# Designing a minibinder for succinate dehydrogenase

The target is succinate dehydrogenase from Actibacterium.

Target sequence: MRRLAALFVGALALSGCDVANGIAEQTTRDLAKQTVNGVVEQRFPGANVAPYTDCVIDNASTQEILTLAGEAVSGSPSQKAVETVVEIAARPEATKCLTQAALSSFVG

Starting binder sequence: SELEEIIEELEEEIEELIQEVLEEDEEYRELKKKVLRFLQQFHLMLFEDIIDNMDDDEESEERAKKIAKIIIKAFKENVKYVKEQVKEYFKNN

Structure prediction before any mutation:
């Protein structure tokens, strides 16, 4: 019993740093998604904006994710948040992603 | 007014890009039109939001012109991908 308890505690300690980092990264990304949703949702009420938000977030730099996440605490997107979304959406992989999301919405 | 001219110019350029695609090839024209009109709305509504929060001064006009150029470049990519992705969708379906 003591050997199993020690191994169990040791395993948690070794992997706890990786889990904490993963949770923090996902939480920051979720906050950035809230900001992007706010930017997009106001223009397309009633639409499922999640695919378009994902296209933006998946193509954002780490610094842009942090900036967008910081905007979530303010309650509504600033002009800087809107401009950041436009700049990210204009990247080649983001435009490819957005185009595919739009096509999928019409076909199905 | 200068900001309004920038919006009108952007709208005209996007419209020209859409019409060029639709006139070039009749294959899947209505689907391509729906996708391009949605993407047009996506870009123009974001741009209008930016413009609505700007002062009407020279610095804002230069910033608006830079953003409009970014959007035109992005929309040219949208046109490219619409043609590719519509064709690929029906090849696989």
């Amino acid at each position: 019993m003591r050997r199993l308890a020690a191994l169990f505690v040791g395993a948690l300690a070794l992997s706890g740093c990786d889990v904490a980092n993963g949770i923090a990264e996902q939480t920051t990304r979720d906050l950035a998604k809230q900001t992007v949703n706010g930017v997009v949702e106001q223009r397309f009420p009633g639409a499922n904006v999640a695919p378009y938000t994902d296209c933006v977030i998946d193509n954002a730099s780490t610094q842009e994710i942090l900036t967008l996440a910081g905007e979530a605490v303010s309650g509504s997107p600033s002009q800087k948040a809107v401009e950041t979304v436009v700049e990210i959406a204009a990247r080649p992989e983001a435009t490819k992603c957005l185009t595919q999301a739009a096509l999928s919405s019409f076909v199905g | 007014s200068e900001l309004e001219e920038i919006i009108e110019e952007l709208e005209e350029e996007i419209e020209e890009l859409i019409q060029e695609v639709l006139e070039e090839d009749e294959e899947y024209r209505e689907l391509k039109k729906k996708v391009l009109r949605f993407l047009q709305q996506f870009h123009l509504m974001l741009f209008e939001d930016i413009i609505d929060n700007m002062d009407d001064d020279e610095e804002s006009e230069e910033r608006a012109k830079k953003i409009a150029k970014i959007i035109i470049k992005a929309f040219k990519e949208n046109v490219k991908y619409v043609k590719e992705q519509v064709k690929e969708y029906f090849k696989n379906n």

Every structure and binding outcome here comes from computation, not measurement.

## Step 1: Met45 to Gly

Does changing the binder's Met45 to Gly help, hurt or make no difference? It is predicted to be neutral, so the starting design remains the baseline, the best design so far.

In helix 2, methionine rests against target Arg43. Glycine gives up that packing, but its backbone hydrogen-bonds to Arg43, which also gains a salt bridge with binder Glu48. The gains may offset the loss.

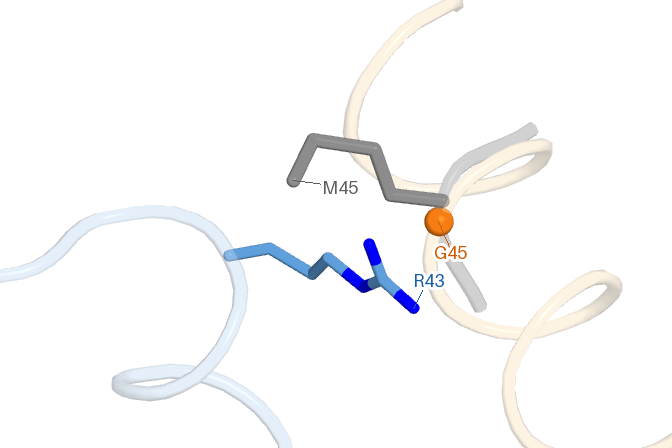
Met45 to Gly beside target Arg43, with the old side chain in gray, the new residue in orange and the target in blue. Throughout, dashed lines are the polar contacts of just the one model drawn; the text counts only contacts that most of the models share.

## Step 2: Tyr89 to Met

Does Tyr89 to Met impair binding? Yes, predicted binding weakens, and the baseline stays.

In helix 3, methionine keeps tyrosine's contact with target Val107 and adds Leu103. However, binder Leu39 and Gln85 lose contact with target Thr99, and Gln85 loses its hydrogen bond to the target's Lys96 backbone, which may outweigh the gain.

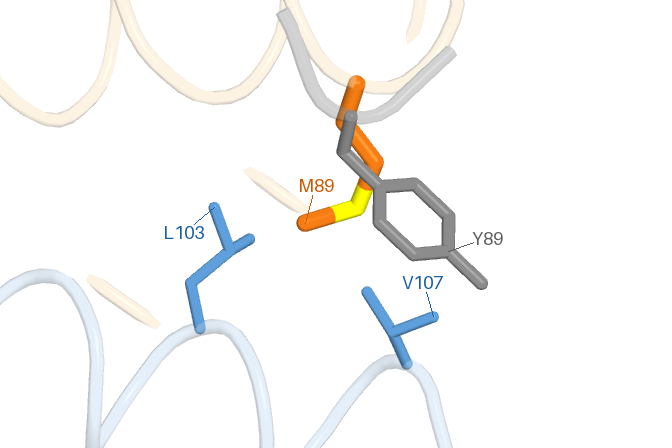
Tyr89 to Met beside target Leu103 and Val107.

## Step 3: Arg63 to Glu

Would Arg63 to Glu improve, impair or maintain binding? It likely impairs binding greatly, according to the prediction, and is dropped.

Arginine in helix 3 forms a salt bridge with target Glu83. The replacement puts a negative charge beside that glutamate, probably turning attraction into repulsion.

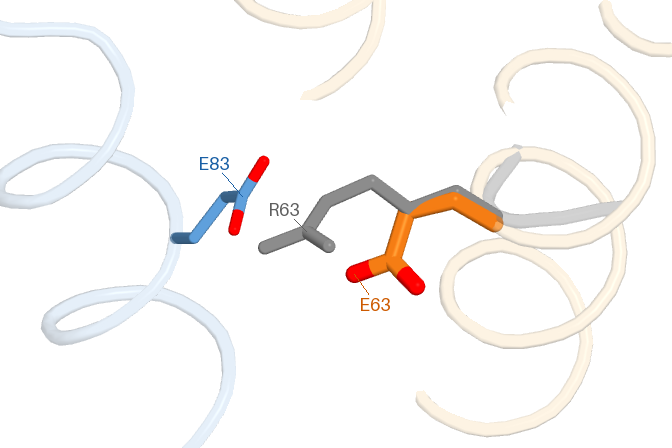
Arg63 to Glu beside target Glu83.

## Step 4: Val35 to Trp

Is Val35 to Trp helpful, harmful or neutral? It is predicted to be very harmful, so valine stays.

This helix 2 valine nestles among target Ala102, Leu103 and Phe106. Tryptophan is probably too large for the space, though no reliable bound structure emerges to show its contacts.

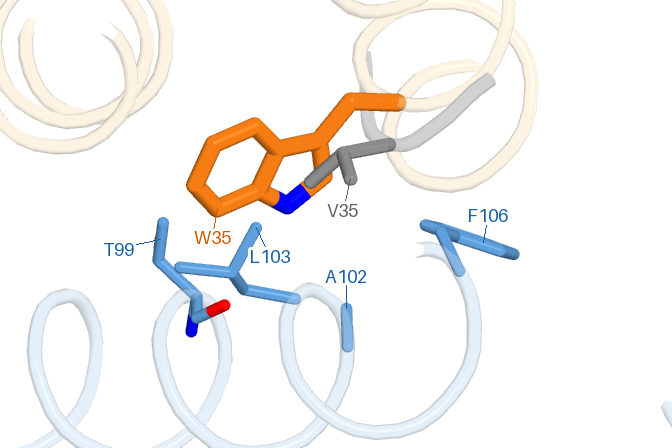
Val35 to Trp with target Thr99, Ala102, Leu103 and Phe106.

## Step 5: Asp49 to Asn

Does Asp49 to Asn weaken binding? No, predicted binding is left intact, and the baseline is unchanged.

Removing this helix 2 charge costs the salt bridge with target Arg43. Asparagine instead hydrogen-bonds to target Gln42 and touches target Val82, which may compensate.

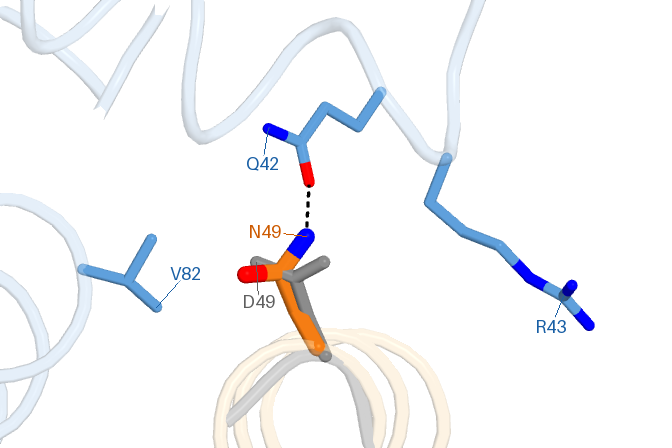
Asp49 to Asn with target Gln42, Arg43 and Val82.

## Step 6: Gln85 to Met

Should Gln85 to Met improve, impair or maintain binding? It is expected to maintain binding and is not adopted.

In helix 3, glutamine hydrogen-bonds to the target backbone at Lys96 and Gln100 and lies against Thr99 and Gln100. Methionine loses those bonds but contacts all of these residues, suggesting that nonpolar packing can substitute.

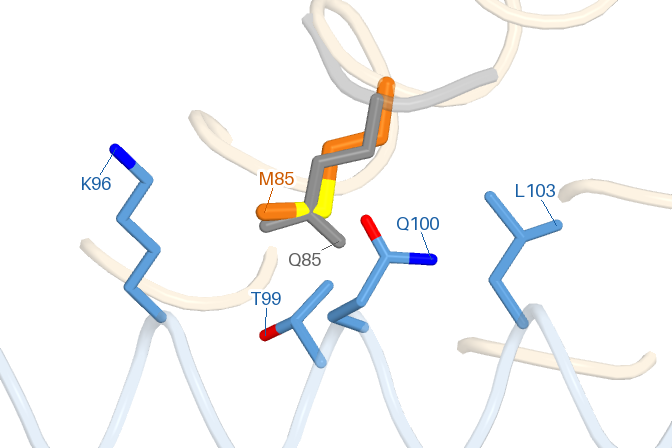
Gln85 to Met with target Lys96, Thr99, Gln100 and Leu103.

## Step 7: Ile70 to Met and Gln85 to Pro

Do Ile70 to Met and Gln85 to Pro help, hurt or change nothing? Together they hurt predicted binding badly, and neither is kept.

Ile70 only grazes target Val86 and Ala90, while methionine reaches Glu87. Proline touches target Thr99 but loses glutamine's hydrogen bonds. It may also distort helix 3, although the effects of the two replacements cannot be separated.

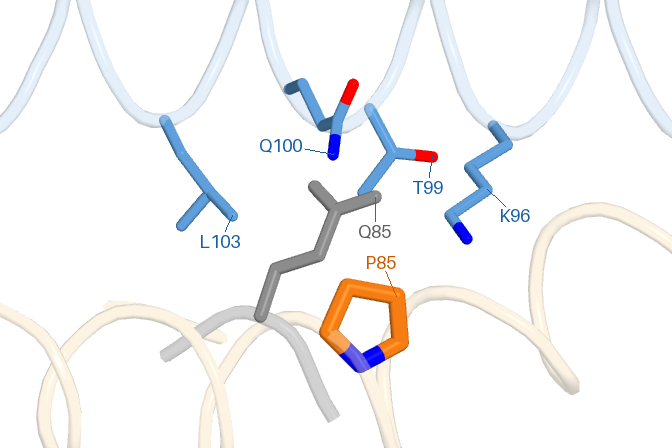
Gln85 to Pro with target Lys96, Thr99, Gln100 and Leu103.

## Step 8: Tyr81 to His

Does Tyr81 to His impair binding? No, it improves predicted binding, and this design becomes the baseline.

In helix 3, histidine keeps tyrosine's packing against target Thr95, Lys96 and Thr99 and adds a hydrogen bond to Thr95. Binder Asn78 also gains one to the Thr95 backbone. The smaller polar ring seems to suit this threonine-lined surface.

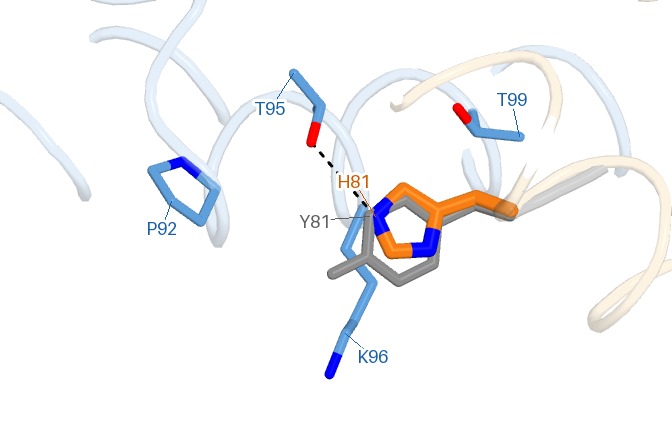
Tyr81 to His with target Pro92, Thr95, Lys96 and Thr99.

## Step 9: Phe38 to Ile

Would Phe38 to Ile improve, impair or maintain binding? Computed binding is about the same, so the His81 baseline stands.

From helix 2, phenylalanine spans target Phe44, Tyr52, Ala102 and Phe106. Isoleucine reaches only Ala102 and Phe106. New packing elsewhere, including binder Leu31 against target Phe106 and binder Leu39 against target Leu98, may make up the difference.

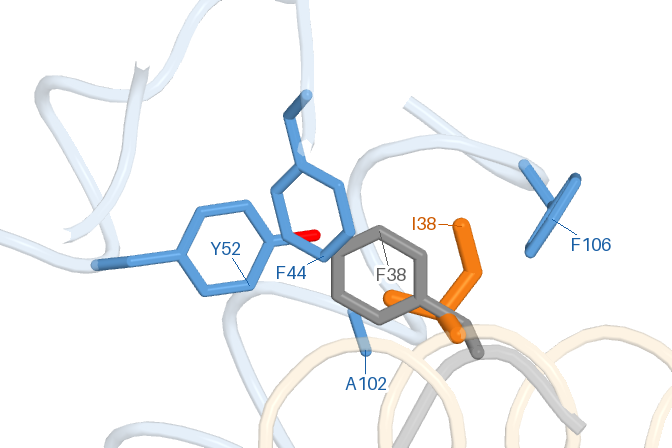
Phe38 to Ile with target Phe44, Tyr52, Ala102 and Phe106.

## Step 10: Leu39 to Ala

Is Leu39 to Ala helpful, harmful or neutral? It is very harmful to predicted binding and is discarded.

This helix 2 leucine sits against target Thr99 and Ala102, whereas alanine hardly reaches Thr99. Binder Asn78 and His81 also lose their hydrogen bonds to target Thr95, suggesting that leucine's bulk helps seat the neighboring helix.

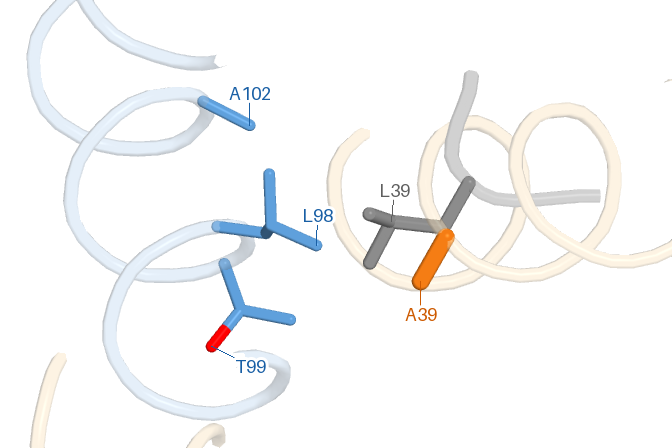
Leu39 to Ala with target Leu98, Thr99 and Ala102.

## Step 11: Ile70 to Leu

Does Ile70 to Leu impair binding? No, modelled binding holds steady, and the baseline keeps isoleucine.

Isoleucine skims target Val86, Glu87 and Ala90. Leucine meets Glu87 and Ala90 more fully, but extra packing at this peripheral position appears to add little.

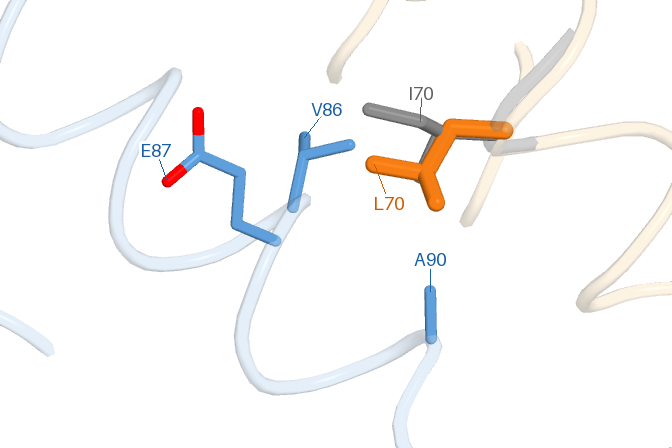
Ile70 to Leu with target Val86, Glu87 and Ala90.

## Step 12: Lys34 to Ile and Ile67 to Arg

Would Lys34 to Ile with Ile67 to Arg improve, impair or maintain binding? The pair is expected to impair it severely and is dropped.

In the baseline, Lys34 in helix 2 leans on target Phe106, and Ile67 in helix 3 on target Glu83. The altered binder cannot be placed with confidence, so contacts cannot show which replacement is responsible.

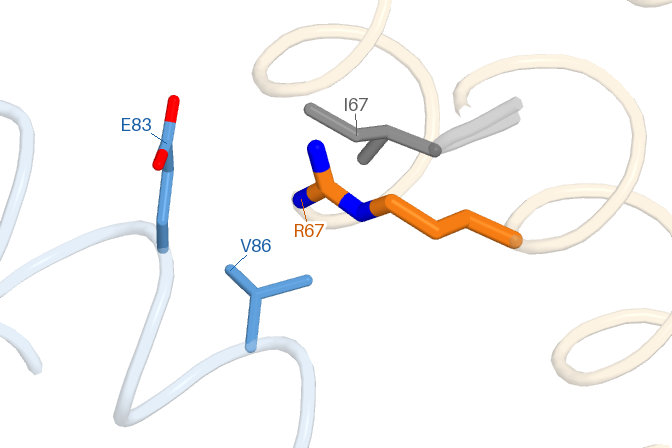
Ile67 to Arg with target Glu83 and Val86.

## Step 13: Leu46 to Glu and Gln85 to Glu

Do Leu46 to Glu and Gln85 to Glu help, hurt or make no difference? They hurt predicted binding greatly, so the baseline stays.

Leu46 in helix 2 covers target Val82 and Val86, while glutamate retains only Val82. Glu85 still touches and hydrogen-bonds to target Gln100 but loses Lys96 and Thr99. Burying a charge against valine is plausibly costly, though either replacement could contribute.

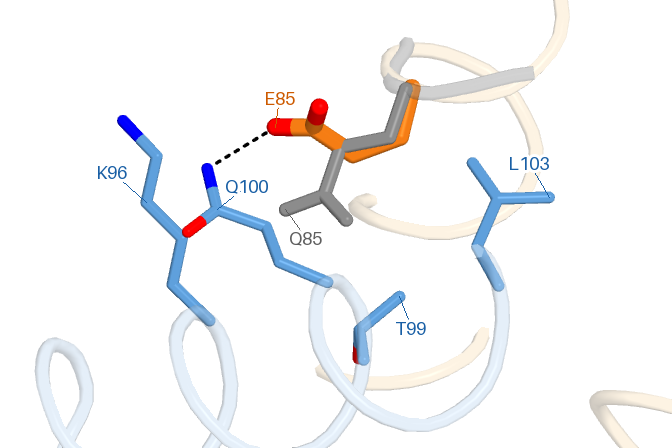
Gln85 to Glu with target Lys96, Thr99, Gln100 and Leu103.

## Step 14: Val86 to Ala

Does changing the binder's Val86 to Ala impair binding? Yes, predicted binding is weaker, and valine is retained.

This helix 3 valine presses against target Leu103, which alanine scarcely reaches. With other contacts unchanged, lost hydrophobic packing is the likely cause.

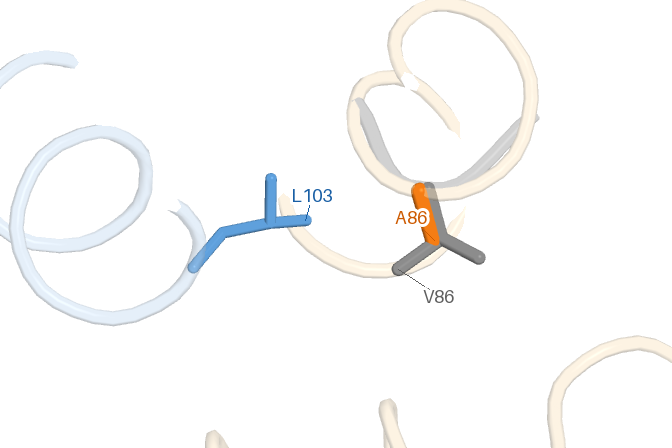
Binder Val86 to Ala beside target Leu103.

## Step 15: Ile70 to Gln and Ile71 to Phe

Should Ile70 to Gln with Ile71 to Phe improve, impair or maintain binding? The prediction is a large impairment, and neither carries forward.

In helix 3, Ile71 rests on target Val86 while Ile70 brushes the surface nearby. Neither new side chain holds a consistent contact, and binder Val35 and Leu39 lose target Ala102. The bulky ring might shift the binder, but its effect is not isolated.

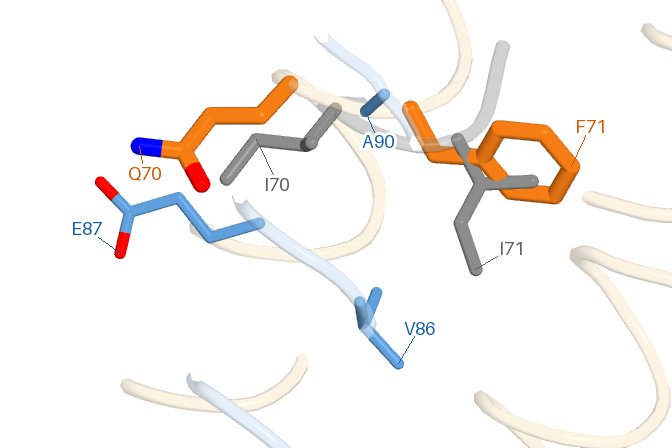
Ile70 to Gln and Ile71 to Phe with target Val86, Glu87 and Ala90.

## Step 16: Val35 to Leu and Met45 to Ile

Are Val35 to Leu and Met45 to Ile helpful, harmful or neutral? Together they harm predicted binding, and the baseline stands.

Both positions keep their target partners: Ala102, Leu103 and Phe106 for position 35, and Arg43 and Phe44 for position 45. Yet binder Leu39 loses target Thr99 and Ala102, and binder Asn78 loses its bond to the target's Thr95 backbone. Either new shape may displace these contacts.

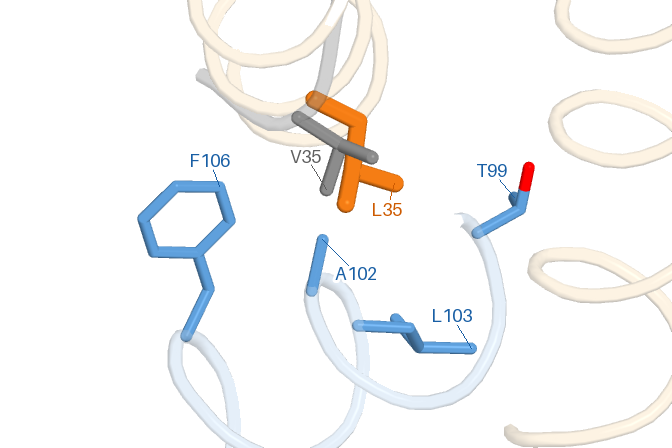
Val35 to Leu with target Thr99, Ala102, Leu103 and Phe106.

## Step 17: Arg63 to Lys

Does Arg63 to Lys impair binding? No, predicted binding is preserved, and the baseline keeps arginine.

Lysine retains the salt bridge with target Glu83. Set against the glutamate in step 3, this suggests that positive charge matters more here than the exact side chain.

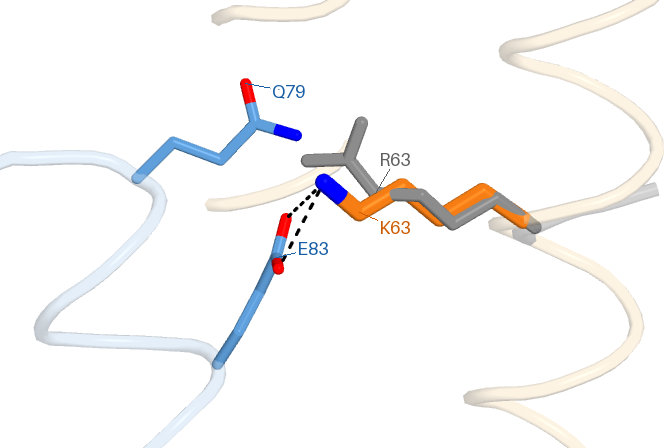
Arg63 to Lys with target Gln79 and Glu83.

## Step 18: Met45 to Gly and Asn53 to Met

Would Met45 to Gly with Asn53 to Met improve, impair or maintain binding? The pair is predicted to improve it, and both join the baseline.

In helix 2, Asn53 touches only target Gln79, whereas methionine spreads across target Ser78, Gln79 and Val82. Glycine trades packing against target Arg43 and Phe44 for a backbone hydrogen bond to Arg43. Binder Glu48 gains a salt bridge with Arg43, and binder Asp49 a hydrogen bond to target Gln42. Glycine alone is neutral in step 1, which hints that Met53 contributes, but the two may work together.

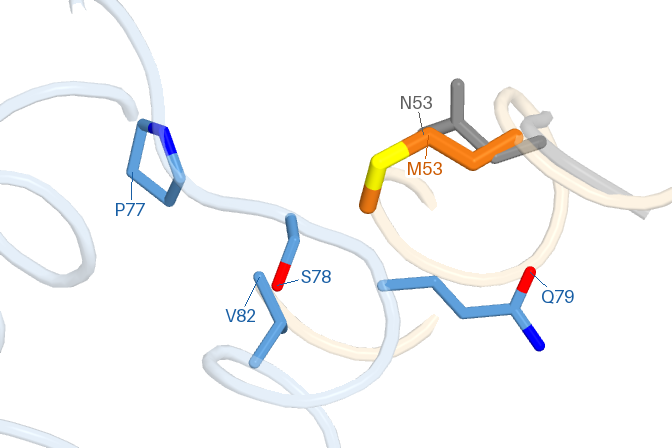
Asn53 to Met with target Pro77, Ser78, Gln79 and Val82.

## What this target wants from a binder

The best design overall carries Met45 to Gly, Asn53 to Met and Tyr81 to His. It is predicted to bind better than the starting design, with a confidently modelled interface.

Final binder sequence: SELEEIIEELEEEIEELIQEVLEEDEEYRELKKKVLRFLQQFHLGLFEDIIDMMDDDEESEERAKKIAKIIIKAFKENVKHVKEQVKEYFKNN

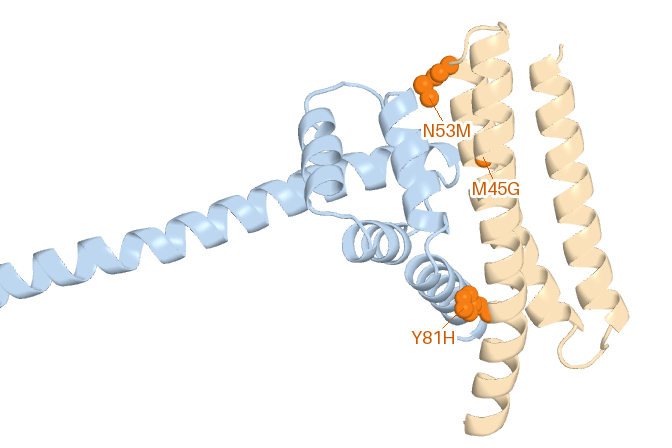
The final complex, with the target in pale blue, the binder in pale orange and side chains that differ from the start as orange spheres.

The predictions favor closely fitted nonpolar side chains along target Thr99, Ala102, Leu103 and Phe106: a compact valine at binder position 35, leucine at 39 and valine at 86. Tyrosine at 89 fares better than methionine, while 38 accepts phenylalanine or isoleucine. Paired replacements suggest, less firmly, keeping binder Leu46, Ile67 and Ile71 against target Val82, Glu83 and Val86, and combining Met53 with Gly45.

Among polar contacts, the predictions favor a positive charge at binder position 63 facing target Glu83, and histidine at 81 bonding to target Thr95. Binder position 49 tolerates asparagine, and 85 tolerates methionine. They argue against negative charge at 63, a bulky ring at 35 and alanine at 39 or 86. Proline at 85 and charge at 46 also look risky, though each appears only alongside another replacement.